The target was a RimJ/RimL family protein N-acetyltransferase from Sphingomonadales.

Target sequence: MTKDDSLGLLVTLRDGDLTLEPLREEHRAALKAVCAEDQNIWEMYALSYAPDAFDDSFYKLLTNPARLPFAAVSGGEIAGVTAWIDANPRWLSAEIGNTYLSPRFRQNKVNGRMKRLLIAHGFACGLKRIQLCVDTRNERSQAACRKIGATLEGVLRNHMITWTGYLRDSAVFSIVERDRERLGY

Starting antibody Fv, numbered sequentially along each chain: VH: QVQLVQSGAEVKKPGASVKVSCKGSGYTFKKYNVHWVRQAPGQRLEWIGEIIAYDGYAYYNQKFKGRVTLTVDISASTAYMELSSLRSEDTAVYYCARTESDDTDLYGMDVWGQGTLVTVSS VL: DVVMTQSPLSLPVTPGEPASISCRSSQSVVDGFGLNYLNWYLQKPGQSPQLLIYGASNRASGVPDRFSGSGSGTDFTLKISRVEAEDVGVYYCMQDFHSPYTFGQGTKVEIK

A model of the two together, with the target as the first chain:
């Protein structure tokens, strides 16, 4: 599979036993098994990774040219997925999204370490803007964005239609190049 | 004022179960995780587990494998710890404590309940 | 499990004098970004524990600046620059990087 990644955003990233690997077909079976362990979370996702929707969502993530996806691997086990979205080498901007971690891996700081790996790498690749778009119903994800030091820029009304048919408003958060020193990037 | 208030002391026989409640007030309960920590007389603090109030998913110290269950009732802003198959060595003060969610920052257990003494004796 | 070892276990102090408590972990509790997942708690007599320091060196809200934390990786220190009578109790270090989370044995600080 060949995706345009002139910035070099889609490479293996590591923090101890946590690794973000470019997503490959070989990750499908393990990721499917991990996603099947979860209940009820998918209503707030743009795509469902529940068992009956997983293969279609995985295919879309793997083949969509607007996505640069990773498998998250913790302690040698597939833990979840995340991606760069809409990376723009002209404007030097990208979004972090399509993020899912299995319940088994949502402690021990994995989510924060994963986000910091991506943010640090994005700036090292020359990004000037990194954004996160979060469902306004998802208070936990919005709090997480604030805790990593992202700035709320506003709410996109009727931003997208989720896989359930829900017309979603999205809170837009960003970290920009001038934030690097304050945040330790 | 942010508070965690626990249920009262309990006296149990070996083999019984106990369920301790922990009610939060003064904050948005579902935005925090609740930890359970115990302290046997004269011993160090021992982490039992944590529960994410937002989705009810719980993580356990494997030492308590199969004997502990953590739950939440979001509408009542209350977390529960149930410990079964009690033994005399389970005699301890049981604390609940909250942390911010485990999503990106350094934090600690910033608010603790008053503790619940559970005594296991024949 | 990560073993947390504190020294000393008993620390009699004179008010106004400094105090220092060491905590050593059997495994590293620092991540690849230099964040140390090491917390300090004080349990005053008859009370619940209270958070003093999180992330090795950050004072919790309302904690006086006479308390400071330092260290990285496996070796950590809590310092009290001038001990006050209200500082008596048992001090615990705690790591929250490796499950299960674990506490040190405690250091009992008391006025002599």
């Amino acid at each position: 599979m060949t995706k345009d990644d002139s910035l070099g955003l889609l490479v293996t990233l590591r923090d101890g036993d946590l690794t973000l690997e470019p997503l490959r077909e070989e990750h499908r079976a393990a990721l499917k098994a991990v996603c099947a362990e979860d209940q009820n979370i998918w209503e707030m996702y743009a795509l469902s990774y529940a068992p009956d929707a997983f293969d279609d969502s995985f295919y879309k993530l793997l083949t969509n040219p607007a996505r640069l996806p990773f498998a998250a691997v913790s302690g040698g086990e597939i833990a979840g997925v995340t991606a760069w979205i809409d990376a723009n080498p002209r404007w030097l901007s990208a979004e972090i999204g399509n993020t899912y971690l299995s319940p088994r891996f949502r402690q021990n700081k994995v989510n924060g370490r994963m986000k910091r790996l991506l943010i640090a790498h994005g700036f090292a690749c020359g990004l000037k803007r990194i954004q996160l778009c979060v469902d306004t119903r998802n208070e936990r994800s919005q709090a997480a964005c604030r805790k990593i030091g992202a700035t709320l820029e506003g709410v996109l009304r009727n931003h997208m239609i989720t896989w359930t048919g829900y017309l979603r408003d999205s809170a837009v958060f960003s970290i920009v190049e001038r934030d690097r020193e304050r945040l330790g990037y | 004022q942010v508070q965690l208030v626990q249920s009262g002391a309990e006296v149990k026989k070996p083999g019984a179960s106990v369920k301790v409640s922990c009610k939060g007030s003064g904050y948005t309960f579902k935005k925090y995780n609740v930890h359970w920590v115990r302290q046997a007389p004269g011993q160090r603090l021992e982490w039992i587990g944590e529960i994410i109030a937002y989705d009810g998913y719980a993580y356990y110290n494997q030492k308590f494998k199969g004997r502990v269950t953590l739950t939440v009732d979001i509408s009542a802003s209350t977390a529960y710890m149930e410990l079964s198959s009690l033994r005399s060595e389970d005699t301890a003060v049981y604390y609940c404590a909250r942390t911010e969610s485990d999503d990106t920052d350094l934090y600690g257990m910033d608010v603790w309940g008053q503790g619940t003494l559970v005594t296991v004796s024949s | 499990d990560v073993v947390m070892t504190q020294s000393p276990l008993s620390l009699p102090v004179t008010p106004g004098e400094p105090a220092s408590i060491s905590c050593r972990s059997s495994q590293s509790v620092v991540d690849g970004f230099g964040l140390n997942y090491l917390n300090w708690y004080l349990q005053k007599p008859g009370q619940s524990p209270q958070l003093l320091i999180y992330g090795a060196s950050n004072r919790a809200s309302g904690v006086p600046d006479r308390f400071s934390g330092s260290g990285s990786g496996t070796d950590f220190t809590l310092k009290i620059s001038r001990v006050e009578a209200e500082d008596v109790g048992v001090y615990y270090c705690m790591q929250d990087f490796h499950s299960p989370y674990t506490f040190g044995q405690g250091t009992k600080v008391e006025i002599k």

All structures and binding outcomes here were predicted in silico, and none was measured.

Binding-wise, the heavy-chain I52->M/light-chain F97->L mutant was predicted to be impaired relative to the starting design, our initial reference. The isoleucine, in CDR-H2, had rested against target R140, and the phenylalanine, in CDR-L3, against target R113. The mutant could not be placed reliably, and the loss could not be assigned to either mutation.

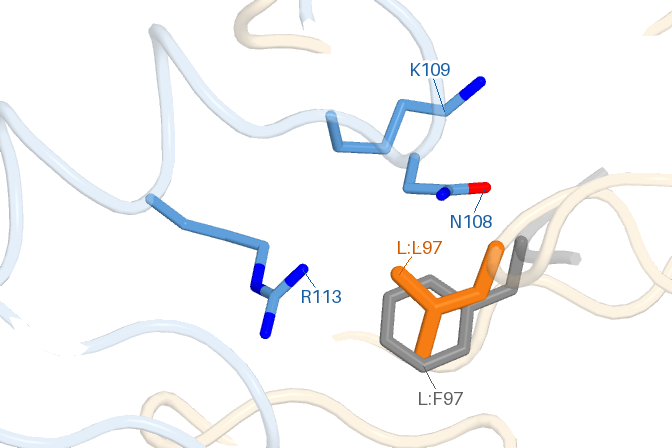
Light-chain F97->L is shown near target N108, K109 and R113, with the old side chain gray, the new one orange and target residues blue. These views use one predicted model apiece and draw its polar contacts as dashes; some don't hold up in repeat predictions, and the text doesn't count them.

The heavy-chain D102->E/light-chain H98->A mutations compromised predicted affinity for the target. The CDR-H3 aspartate had only grazed target N111 and R140, and the CDR-L3 histidine had hardly reached target N108. With no dependable pose for the mutant, such faint contacts did not explain the result.

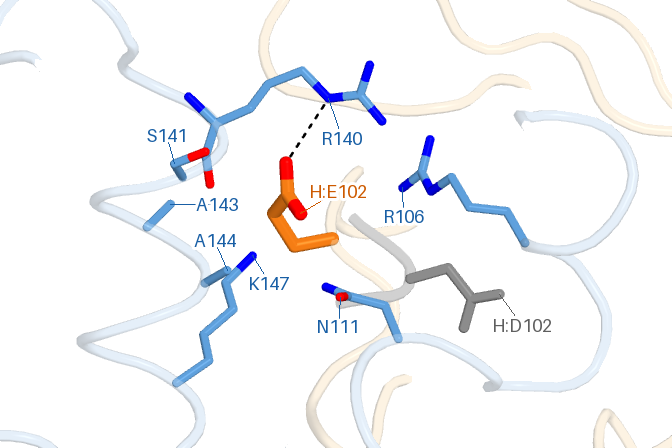
Heavy-chain D102->E is shown among target residues including N111, R140 and K147.

Light-chain D31->N greatly weakened modelled binding. This CDR-L1 aspartate had formed a salt bridge with target R116 and leaned on R113, although it also sat near the like charge of target D15. Asparagine keeps the size but drops the charge, and it gave no convincing pose. The attraction to R116 probably outweighed any repulsion from D15.

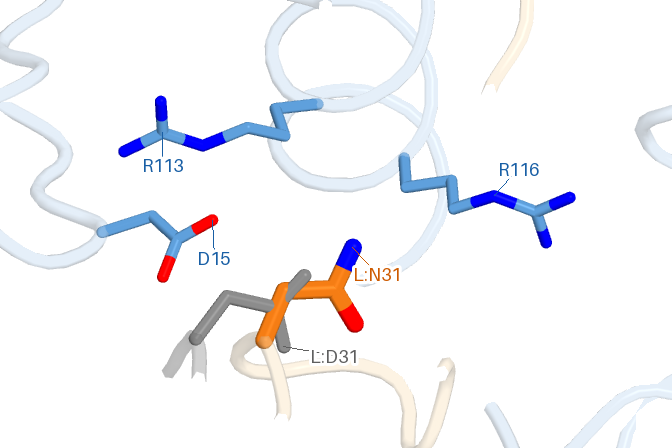
Light-chain D31->N is shown with target D15, R113 and R116.

Given heavy-chain D105->Y/light-chain F97->Q, the mutant was expected to fall far short of the reference in binding. The aspartate had lain against target K147 and the phenylalanine against target R113. Removing an acid beside a lysine, or a ring beside an arginine, could each have been costly, but no trustworthy complex emerged to help separate them.

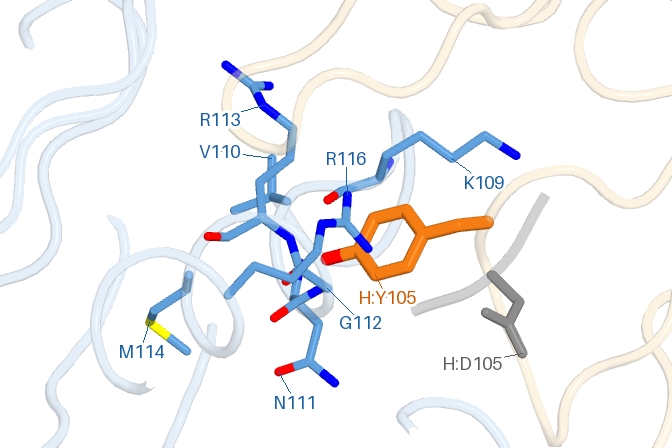
Heavy-chain D105->Y is overlaid on the reference pose, near target K109, N111, R113 and R116.

With light-chain Y37->Q/F97->D, binding was expected to decrease sharply relative to the reference. Y37, in CDR-L1, had done two jobs, packing against target K109 and hydrogen bonding to target R116. The mutant had no settled pose. Both aromatic rings were gone, and an acid at the position facing target R113 evidently did not compensate.

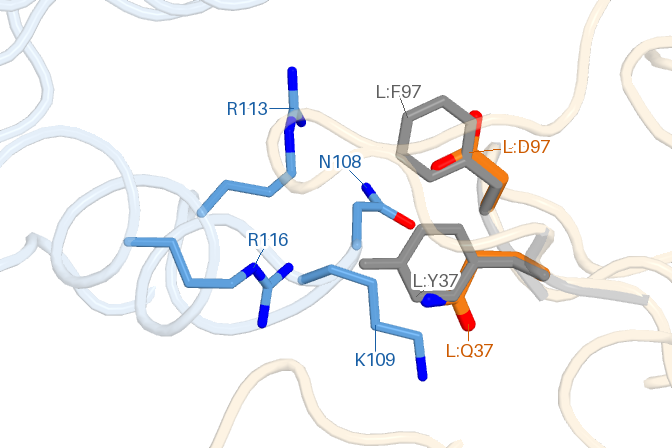
Light-chain Y37->Q/F97->D is overlaid on the reference pose, with target N108, K109, R113 and R116.

The heavy-chain Y59->G mutant was predicted to lose affinity. This CDR-H2 tyrosine had covered target P103, R104 and Q107 and hydrogen bonded to the P103 backbone, whereas glycine held no lasting contact. Heavy-chain E50 and I52 and light-chain Y101 made new contacts with target Q107, apparently too little to replace the ring and its hydroxyl.

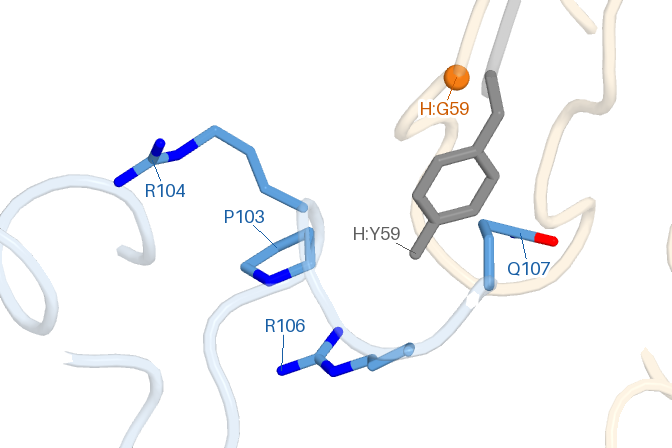
Heavy-chain Y59->G is shown with target P103, R104, R106 and Q107.

In predicted binding, the light-chain S99->V mutant was impaired. The backbone hydrogen bond from this CDR-L3 position to target N108 gave way to valine packing against target Q107. CDR-H3 contacts shifted too: heavy-chain D102 replaced D105 against target K147, and heavy-chain D103 met target N111. The branched side chain may have changed how the loops sat.

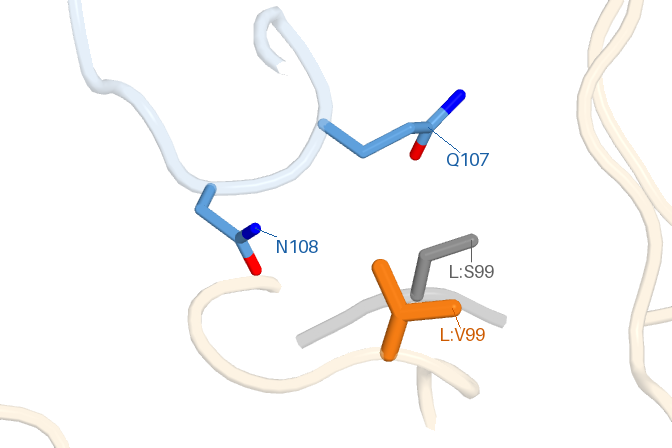
Light-chain S99->V is shown with target Q107 and N108.

The light-chain F33->H/F97->L mutations reduced computed affinity. F33, in CDR-L1, had lain across R116, L117 and A120 on a target helix. Histidine kept R116 but otherwise turned to target G184, Y185 and the L183 backbone, while the leucine met target K109 instead of R113. The more polar ring may have suited the helix less well, though either mutation could have been responsible.

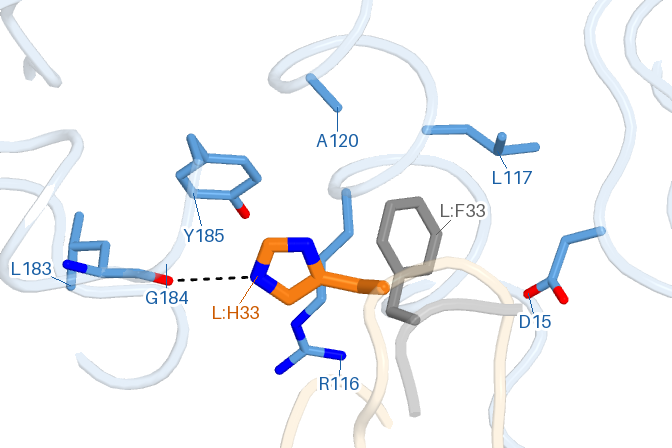
Light-chain F33->H is shown with target residues including R116, L117, A120 and Y185.

Light-chain L35->F severely weakened predicted binding. The CDR-L1 leucine had nestled against target R116, and the phenylalanine mutant could not be positioned with confidence. Since light-chain D31, F33 and Y37 converged on the same arginine, there was probably little room for a larger, stiffer side chain.

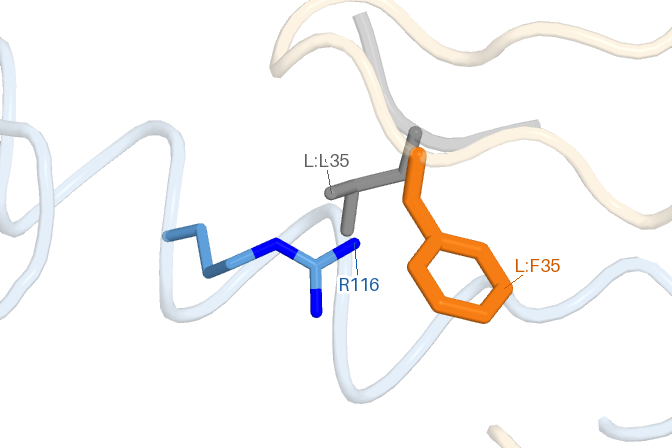
Light-chain L35->F is shown beside target R116.

Given heavy-chain I52->D/Y107->N, the mutant was expected to surpass the reference in binding by a wide margin. Where isoleucine had simply packed against target R140, aspartate formed a salt bridge. In CDR-H3, the tyrosine had made no consistent contact and the asparagine only brushed target K109. Light-chain S99 also gained a hydrogen bond to target Q107. The new charge pair offered a natural explanation, but this mutant did not isolate it. Both mutations were carried forward in the new reference.

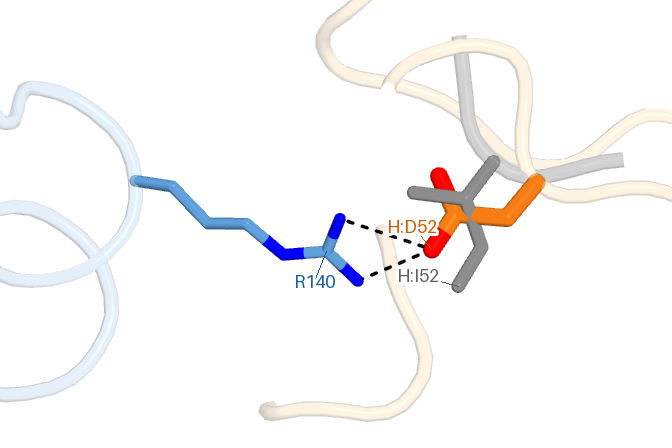
Heavy-chain I52->D is shown beside target R140.

With heavy-chain T104->V, binding was expected to stay level with the reference. The CDR-H3 threonine had only skimmed target K147, and the similarly shaped valine packed against it more fully. Exchanging a hydroxyl for a methyl seemed to matter little here, and threonine was retained.

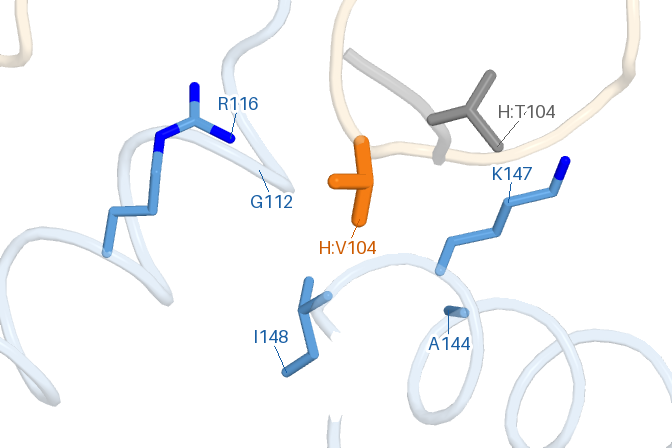
Heavy-chain T104->V is shown with target G112, R116, A144, K147 and I148.

The heavy-chain D55->I mutant was predicted to keep the affinity of the reference. This CDR-H2 position traded a salt bridge with target R106 for packing against target P103. Heavy-chain S101 gained a hydrogen bond to target R140 and heavy-chain T104 met target A144, while light-chain D31 and Y37 lost their polar links to target R116. Gains and losses apparently cancelled, and the aspartate stayed.

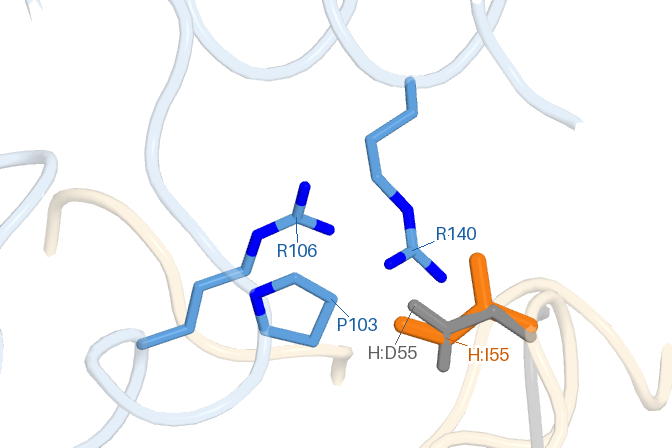
Heavy-chain D55->I is shown with target P103, R106 and R140.

Modelled binding of the heavy-chain D103->I/light-chain Y37->D mutant was badly impaired. D103, in CDR-H3, had touched and hydrogen bonded to target N111, and the tyrosine had engaged target K109 and R116. No reliable pose was found. Isoleucine lacks a polar side chain and aspartate lacks tyrosine's reach, so either could have hurt.

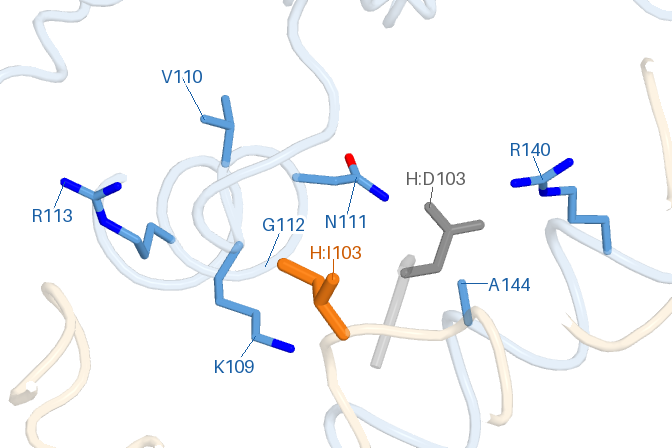
Heavy-chain D103->I is overlaid on the reference pose, near target K109, N111 and R140.

The heavy-chain D52->L mutation compromised predicted affinity. The salt bridge to target R140 dwindled to a glancing contact, and heavy-chain Y54 and Y59 lost their packing against target R140 and P103, respectively. Leucine branches like aspartate but is uncharged, which suggested that the acid had supplied at least part of the earlier gain.

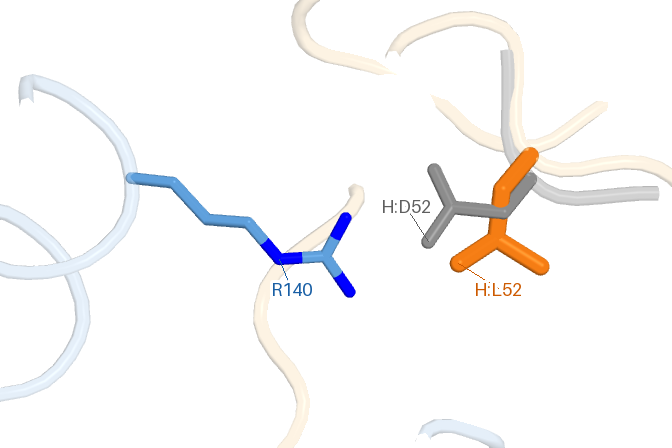
Heavy-chain D52->L is shown beside target R140.

Heavy-chain D55->A weakened computed binding. Alanine gave up the salt bridge to target R106 and made no stable contact of its own. Heavy-chain T104 reached target A144, but heavy-chain Y54 came off target R140 and light-chain S99 lost its backbone bond to target N108. Since isoleucine had been tolerated, the position seemed to need either a charge pair or enough bulk to reach target P103.

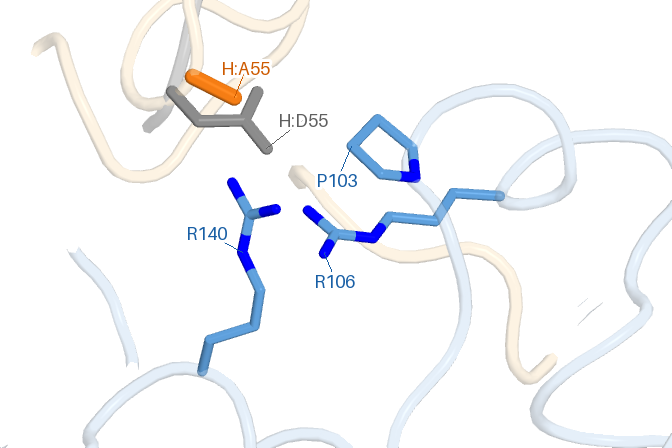
Heavy-chain D55->A is shown with target P103, R106 and R140.

Given light-chain Y37->R/Y101->H, the mutant was expected to bind far less well than the reference. Y37 had sat against target K109 and R116, and Y101, in CDR-L3, had hydrogen bonded to target Q107. An arginine beside those basic residues could have been repelled, but the pose was uncertain and the histidine's share unknown.

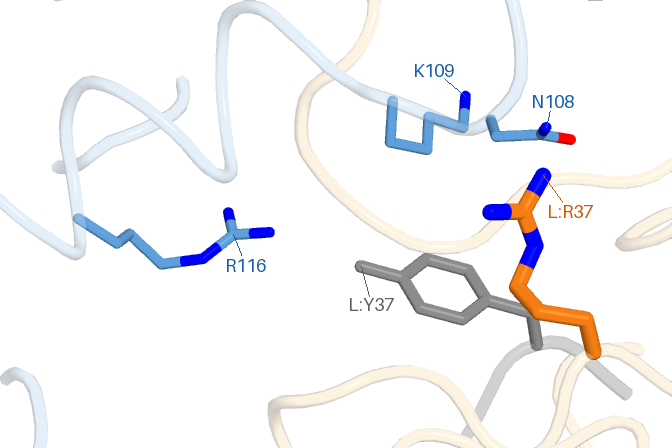
Light-chain Y37->R is shown with target N108, K109 and R116.

With light-chain Y101->R, binding was expected to increase relative to the reference. In place of the tyrosine's hydrogen bond to target Q107, arginine lay along that residue and bonded to its backbone. Heavy-chain D52 added a salt bridge to target R106, and heavy-chain Y59 and D102 gained packing against target R104 and A144, respectively. Together these seemed to outweigh the arginine's closeness to target K109 and the loss of the light-chain S99 backbone bond to target N108. The mutation was kept.

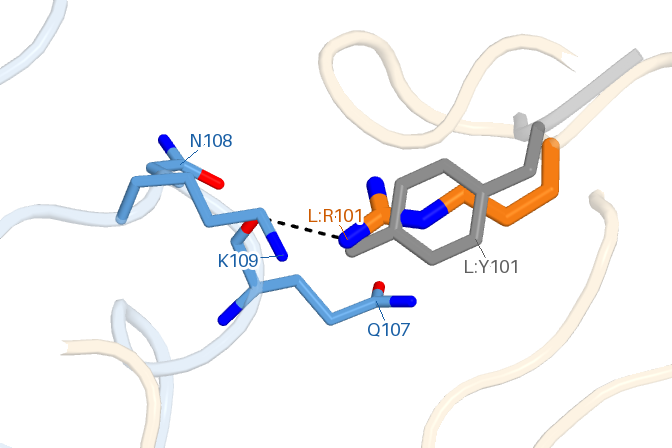
Light-chain Y101->R is shown with target Q107, N108 and K109.

The best design thus carried heavy-chain I52->D/Y107->N and light-chain Y101->R. It was predicted to bind far better than the starting design, with a confidently modelled interface.

Its sequence: VH: QVQLVQSGAEVKKPGASVKVSCKGSGYTFKKYNVHWVRQAPGQRLEWIGEIDAYDGYAYYNQKFKGRVTLTVDISASTAYMELSSLRSEDTAVYYCARTESDDTDLNGMDVWGQGTLVTVSS VL: DVVMTQSPLSLPVTPGEPASISCRSSQSVVDGFGLNYLNWYLQKPGQSPQLLIYGASNRASGVPDRFSGSGSGTDFTLKISRVEAEDVGVYYCMQDFHSPRTFGQGTKVEIK

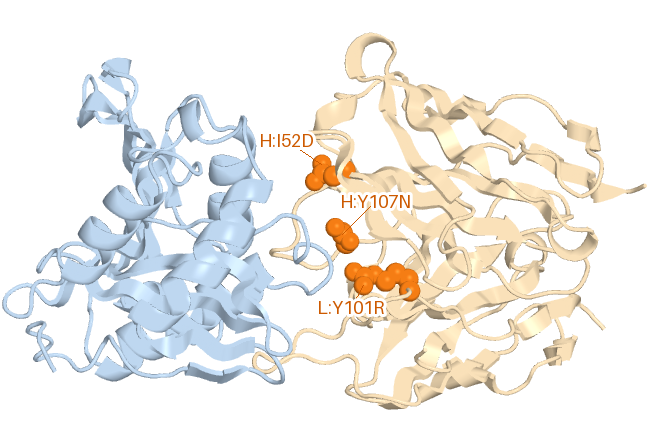
The whole final complex is shown with the target pale blue, the binder pale orange and the side chains that differ from the start as orange spheres.

Overall, the predictions favored well-placed acids against this basic surface: heavy-chain D52 between target R106 and R140, and light-chain D31 at target R116, where even asparagine fell far short. Heavy-chain E100 and light-chain D96 also paired with target K147 and K109, though neither was varied. Heavy-chain position 55 accepted aspartate or isoleucine, and heavy-chain 104 threonine or valine. Along the target loop containing P103 and Q107, the preference was for long side chains that both packed and hydrogen bonded to backbone, namely heavy-chain Y59 and light-chain R101.

Around target K109, R113 and R116, the predictions favored leucine at light-chain 35 and keeping the light-chain aromatics F33, Y37 and F97, although those rings were only ever changed in double mutants. They argued against neutralizing light-chain D31 or heavy-chain D52, adding bulk at light-chain 35 or 99, and trimming heavy-chain 55 or 59 until it no longer reached the target.